# Fitting a minibinder to a CDC45-like protein

A surface that mixes exposed hydrocarbon with charged and polar groups poses a double problem: a binder must cover the greasy patches without stranding polar atoms away from water or a hydrogen-bond partner. This site on the CDC45-like protein of Bdelloidea is such a surface, with leucines, valines and aromatic rings lying beside lysine, glutamine and glutamate.

The target sequence, possibly a single domain: MVFIRDLKREFFEFISKQQRRLLVFVHLDVDSLCAWKIFQHLLQCEHIAYTCLPVLYKYDLENGHMQHIHSGIKSIVFINCGSTLDLYDFLSLDSIENNNHNDENNLTLFLLDSLRPIEHRNVYDAKQIRILILPTKIDAEKKRVPQYEELFHEAYDDDDENDNDDSQSDNDEDDDNISMRIESSEAREKRLKRHWLKRRDKALANYYKYRQHSYSSALIMFELAYLLSKDTNEQLWYAIIGVTEQLLHGRIDRDYSSKSCSSSESSTESCAQFER

The starting design, a helical minibinder of 69 residues: SDDEEERREEIKRFMIGFMQDDDVSPTDILILFLMSMGSDEAFDLALAYLNGEISEEELEERAQRIRSR

In silico complex, binder last:
């Protein structure tokens, strides 16, 4: 499962054991910078080498990845960026995997991004993506995402139906409709696929209906610092500043768990800027 | 507006510098936050500190009053 439950073991210690240079993408905002300063402190305490790159637009992720993919990096951390992209497709991770043959060349992608909703394909990628959230909020976050079975079906592809439906007509649930009693196996399968796709599209439309911010990334990094017994007053101040910045933008979105609509405009504006 | 775009670009440049600099403090990021709030009062407070016109203690006190509103 891509939502990690143990920030210490599944994130920080995982990176530390790789003994490789870490690539970190940091979105250019106050919460991200605060989260980065907390994380930088933790990396320095453990002598973990890193490359930190600023991100304003999504092409900054592509350029940074292209520049560093061949330098032996095993993990990438995304701070307040990347969660709205299908990262596996956007970064062409299939191509990298095919070129190297071995599991030891697989990247692990850590998403620390307060922007919601998270791209649903990132949530269900069990191979390479790990999503950082507050451990006590994992169950609530999982409930916000449509079920796997609502989104993915191996038997159904996106191929267009080229056949004329006149004799079959997806004329459907009239009890007295004689044509309903004579349905070929192919027509039934086509109808089932179309109904499934409609349900999927509805589930996705509901999921992506509103943009909002979740918990501050600086707060989550401070939680990690606390779990590692590396929290200091300086780290606490970074967390306070990051939380405050998120709160002022989300004066609108005071309590993420309460589903307030108050920060929808701020979150939508942030997402629109990134996608440009 | 062109003036707002120029301010945003200046703030981005400070963010990149702070991201790369090992000697950044929480006070430096508080200044950046004040400059980014879109309030003339907050921006003027940040400039007063950067220009050496007020102390760190006075900055923190006045920033707290802005935050409390």

All structures and effects on binding here are a prediction model's estimates, presumably sensible but never measured. Each round makes replacements in the template, meaning the best design so far.

## Round 1: M19L/Q20M

With M19L/Q20M, predicted affinity increases. In the binder's first helix, Leu19 keeps methionine's contacts with target Val26, Leu33, Trp36, Cys52 and Pro54, giving up Leu53. Met20 trades glutamine's hydrogen bond to the target's Cys52 backbone for packing against Pro54.

The binder also shifts, losing some contacts while its Phe18 reaches target Lys37 and Tyr238 and its Leu32 reaches target Val30. Better nonpolar packing may explain the gain, though neither replacement can be credited alone. Both enter the template.

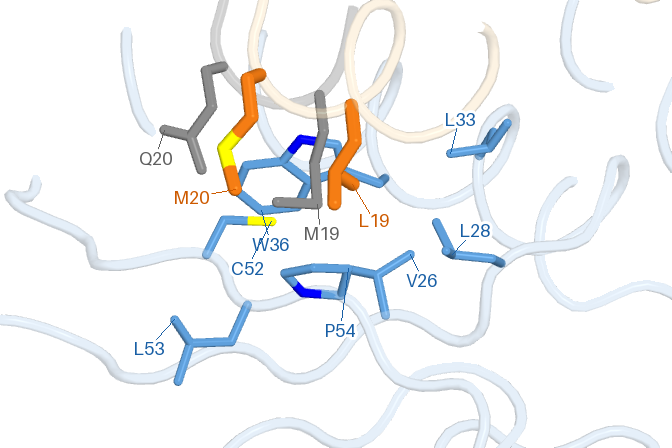
M19L/Q20M beside target Leu33, Trp36, Cys52 and Pro54, with old side chains gray, new ones orange and target residues blue. In every panel, a dashed line is a polar contact in that particular model; the description keeps to bonds found in a majority of the models.

## Round 2: V24P/S36A/F43L

V24P/S36A/F43L is computed to be favorable. Binder position 24, in a loop, still rests on target Lys37, and position 36, in the second helix, on target Glu245. Position 43, in the third helix, has no lasting target contact. The backbone hydrogen bond of binder Leu19 moves from target Trp36 to Lys37. Proline may stiffen the loop and alanine may stabilize the helix, but the contacts reveal little. All three are carried forward.

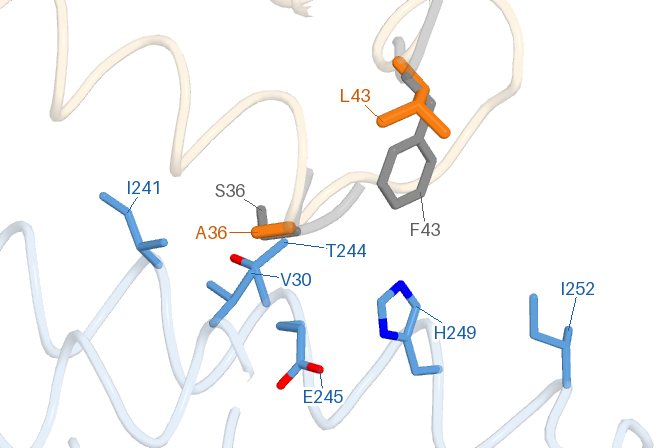
S36A and F43L, shown with target Val30, Ile241 and Glu245.

## Round 3: F33Y/E53S

F33Y/E53S ranks about level with the template, which is retained. Either ring at position 33, in the binder's second helix, lies against target Ile241, and binder loop position 53 makes no consistent contact.

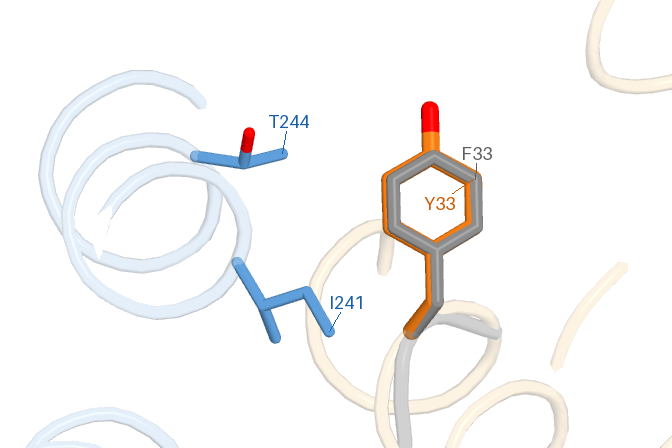
F33Y near target Ile241 and Thr244.

## Round 4: I29T/L32I/F33L

The predicted effect of I29T/L32I/F33L is negative, so the set is dropped. In the second helix, binder Ile29 sits against target Tyr238 and binder Leu32 against target Val30 and Ile241; their replacements only graze the surface. Leu33 keeps target Ile241 and adds Trp237, which apparently does not offset the looser packing.

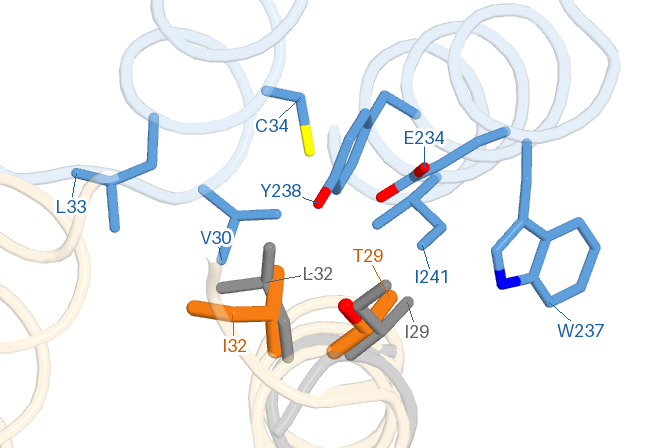
I29T and L32I among target Val30, Trp237, Tyr238 and Ile241.

## Round 5: I16R/F33Y

The I16R/F33Y variant is expected to be a stronger binder and becomes the template. Position 16, in the first helix, still touches target Leu28, and position 33 target Ile241, so contacts leave the gain unexplained. The level result with F33Y in round 3 hints at a role for Arg16, which can pack with its stem while its tip stays solvated, but neither replacement is tested alone.

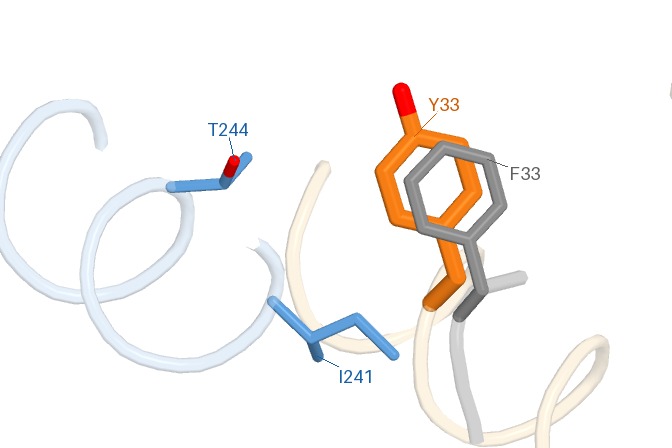
The F33Y replacement with target Ile241 and Thr244.

## Round 6: L19K/D22H

Predicted affinity decreases sharply with L19K/D22H, and the template stands. Binder Leu19 normally fills the hydrophobic patch around target Trp36, while Asp22, in the following loop, hydrogen-bonds to target Gln40. The variant cannot be placed reliably. Burying lysine's charge is probably costly, and histidine may not reproduce aspartate's bond.

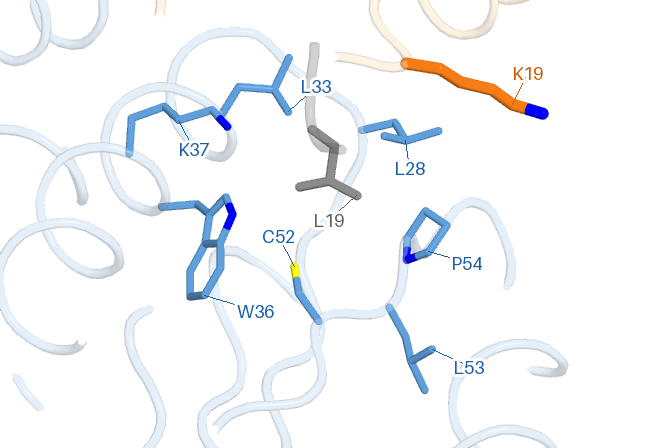
L19K laid onto the template's pose, near target Leu33, Trp36 and Pro54.

## Round 7: F18Y/D22T

F18Y/D22T ranks far lower and is discarded. In the template's first helix, Phe18 nestles against target Leu33, Lys37 and Tyr238. An added hydroxyl may not fit there, and threonine at position 22 may lose the bond to target Gln40. With no dependable placement for the variant, both ideas remain conjecture.

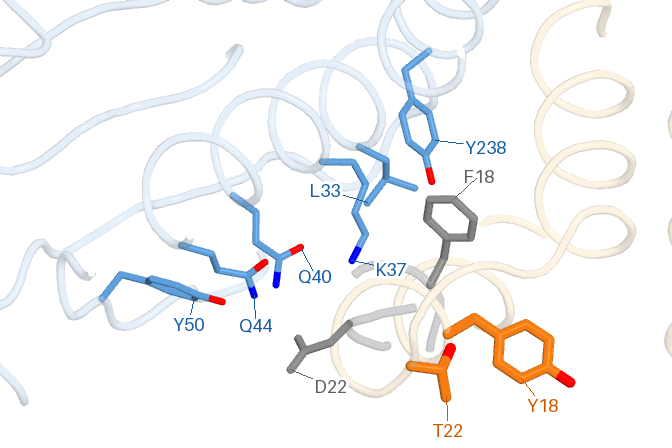
F18Y/D22T superimposed on the template's pose, with target Leu33, Lys37, Gln40 and Tyr238.

## Round 8: L19Y/L32F

L19Y/L32F is computed to be highly unfavorable, and no convincing complex emerges. Binder Leu19 fits the target's Trp36 patch and binder Leu32 meets target Val30. Aromatic rings may be too bulky at one or both positions. The leucines stay.

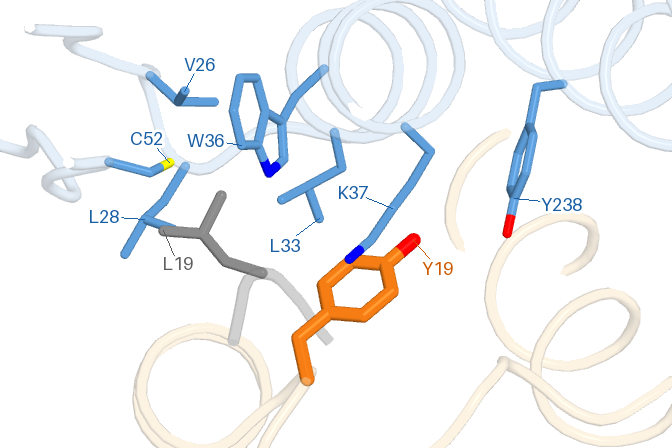
L19Y overlaid on the template's pose, among target Val26, Leu33, Trp36 and Cys52.

## Round 9: K12R/R16Q

K12R/R16Q leaves predicted affinity essentially unchanged and is not adopted. Along the first helix, position 12 keeps target Leu56 and position 16 keeps target Leu28. The carbon stems probably supply these contacts, so a positive charge at 16 seems dispensable.

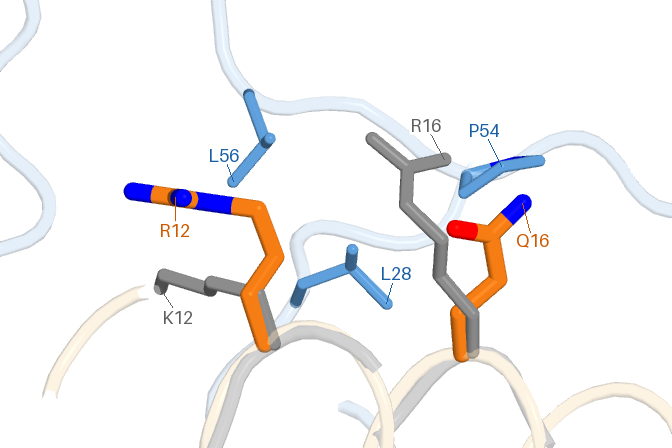
K12R/R16Q alongside target Leu28, Pro54 and Leu56.

## Round 10: K12R/D22L

K12R/D22L is expected to give a much weaker binder and is rejected. The template's Lys12 touches target Leu56 and its Asp22 bonds to target Gln40, but the variant has no trustworthy pose. Since Arg12 is tolerated in round 9, suspicion falls on Leu22, whose side chain cannot hydrogen-bond.

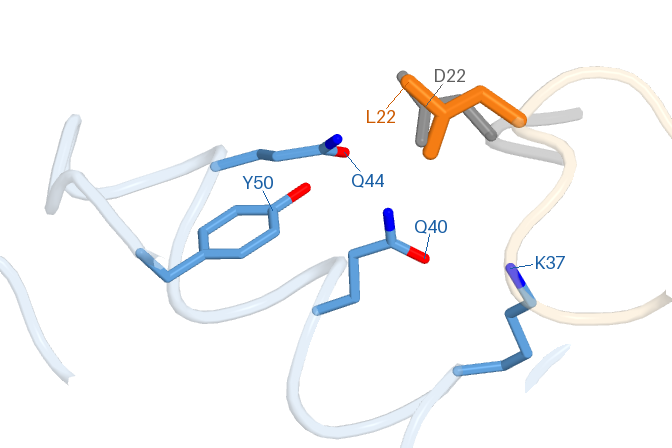
D22L placed on the template's pose, near target Lys37, Gln40 and Gln44.

## Round 11: D21N/I29V/A36E

D21N/I29V/A36E has a strongly negative predicted effect, leaving the template as it is. Binder loop position 21 retains its backbone hydrogen bond to target Lys37, and Val29 still meets target Tyr238. Where Ala36 touches only target Glu245, Glu36 adds Val30, Ile241, Thr244 and a bond to the Glu245 backbone.

Extra contacts need not help: a carboxylate crowded between hydrocarbon and another glutamate may cost more than it returns. Removing Asp21's charge near the target lysine, or trimming Ile29, could also contribute.

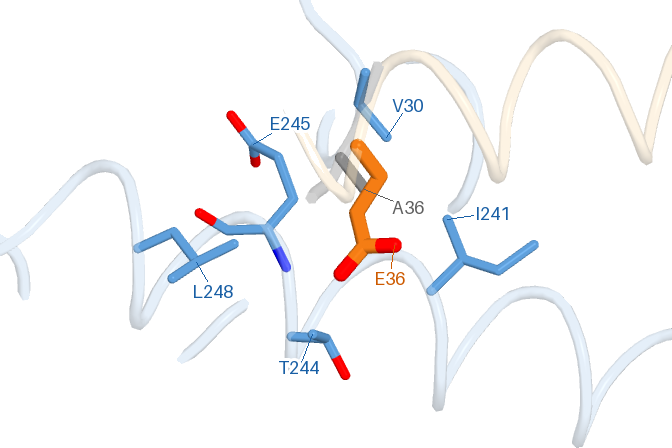
A36E among target Val30, Ile241, Thr244 and Glu245.

## Round 12: R16W/P24Y

R16W/P24Y ranks much lower and is set aside. Trp16 keeps arginine's contact with target Leu28. Pro24 only brushes target Lys37 and Tyr238, whereas Tyr24 packs against and hydrogen-bonds to target Glu234.

The binder moves, and among its new contacts is a salt bridge from its Asp28 to target Lys37. However, its Lys12 leaves target Leu56 and its Met15 leaves target Leu28 and Asp29. Unseating the first helix plausibly outweighs the gains.

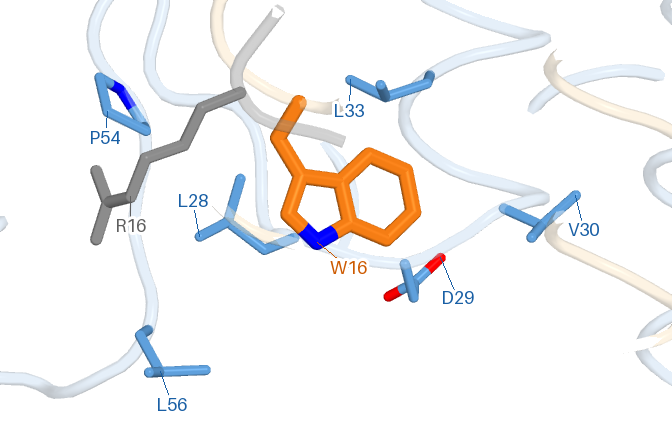
R16W near target Leu28, Asp29, Pro54 and Leu56.

## Round 13: I29F/L32V

With I29F/L32V, predicted affinity decreases steeply, and the pair is not kept. No credible binding arrangement is found. Phenylalanine may crowd target Tyr238, where binder Ile29 fits, while valine may fall short of target Val30, which binder Leu32 reaches.

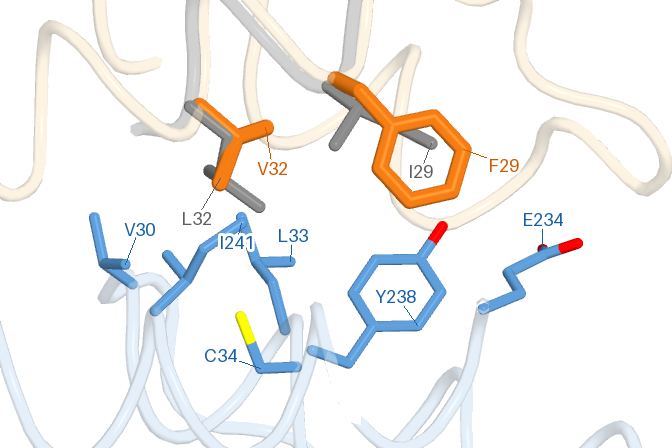
I29F/L32V mapped against target Val30, Leu33 and Tyr238.

## Round 14: K12Q/M37L

K12Q/M37L is computed to be roughly neutral, so the template remains. Gln12 touches target Leu56 as lysine does, and binder Pro24 settles against target Lys37. Position 37, in the second helix, merely skims the target around Leu248 with either side chain, which may explain its tolerance of this swap.

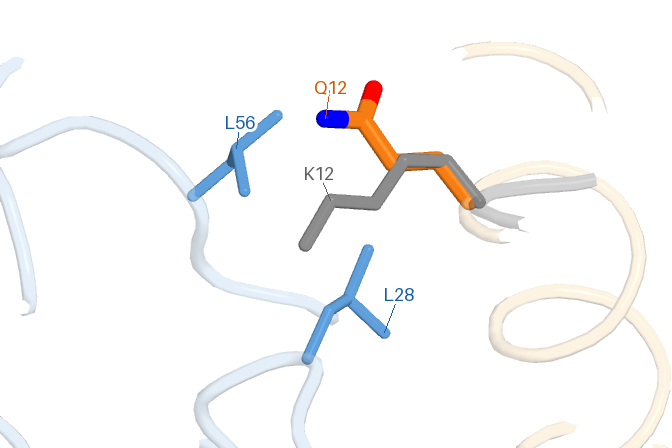
K12Q beside target Leu28 and Leu56.

## Round 15: R16Y/M37L

R16Y/M37L has little predicted effect and is not carried forward. Position 16 exchanges target Leu28 for Pro54, and Leu37 stays peripheral. Binder Lys12 loses target Leu56, while binder Leu19, Pro24 and Ile29 gain target Leu28, Lys37 and Glu234, respectively. These changes may simply cancel.

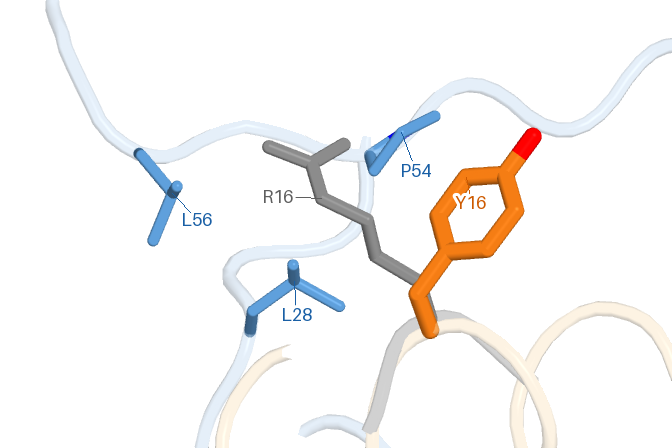
R16Y with target Leu28, Pro54 and Leu56.

## Round 16: R8M/M37G

The R8M/M37G variant is expected to be a far weaker binder and is dropped. Position 8, in the first helix, has no persistent target contact in either form, and position 37 only grazes target Leu248, yet the pose shifts. Direct contacts do not explain this. Glycine may destabilize the second helix, or Arg8 may support the binder's fold.

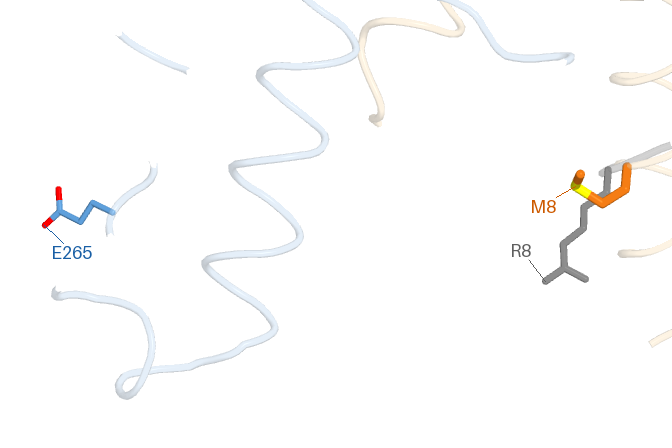
R8M shown with target Glu265.

## The best design and what the target wants

The best design comes from round 5, carries I16R/M19L/Q20M/V24P/F33Y/S36A/F43L, and ranks far higher than the start, with a confidently predicted interface.

Its sequence: SDDEEERREEIKRFMRGFLMDDDPSPTDILILYLMAMGSDEALDLALAYLNGEISEEELEERAQRIRSR

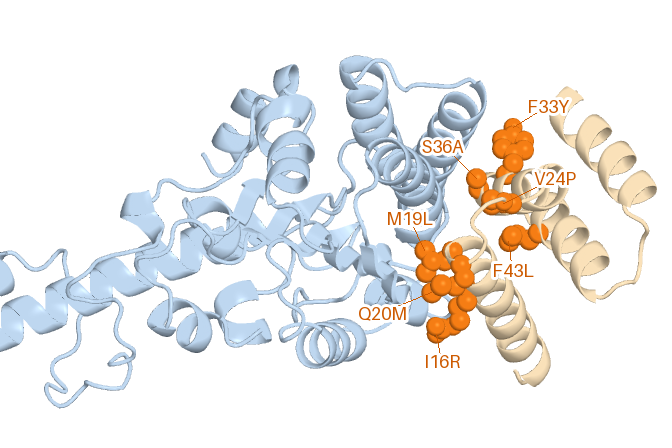
The final complex, with the target pale blue, the binder pale orange and side chains differing from the start as orange spheres.

On the binder's first helix, the predictions favor a hydrophobic anchor: Leu19 in the target's Trp36 patch, Phe18 against target Leu33, Lys37 and Tyr238, and Met15 over target Leu28. Positions 12 and 16 accept several side chains that combine a nonpolar stretch with a polar tip. In the loop, they favor keeping Asp21 by target Lys37 and especially Asp22 bonded to target Gln40.

On the second helix, the preferred set is Ile29 against target Tyr238, Leu32 against target Val30, an aromatic ring at 33 against target Ile241, and a small residue at 36 beside target Glu245.

The predictions disfavor designs with charge or a large ring at 19, tyrosine at 18 or 24, loss of Asp22, reshaped side chains at 29 and 32, glutamate at 36, or glycine within the second helix. Each of these appears alongside other replacements, so the individual warnings are inferences.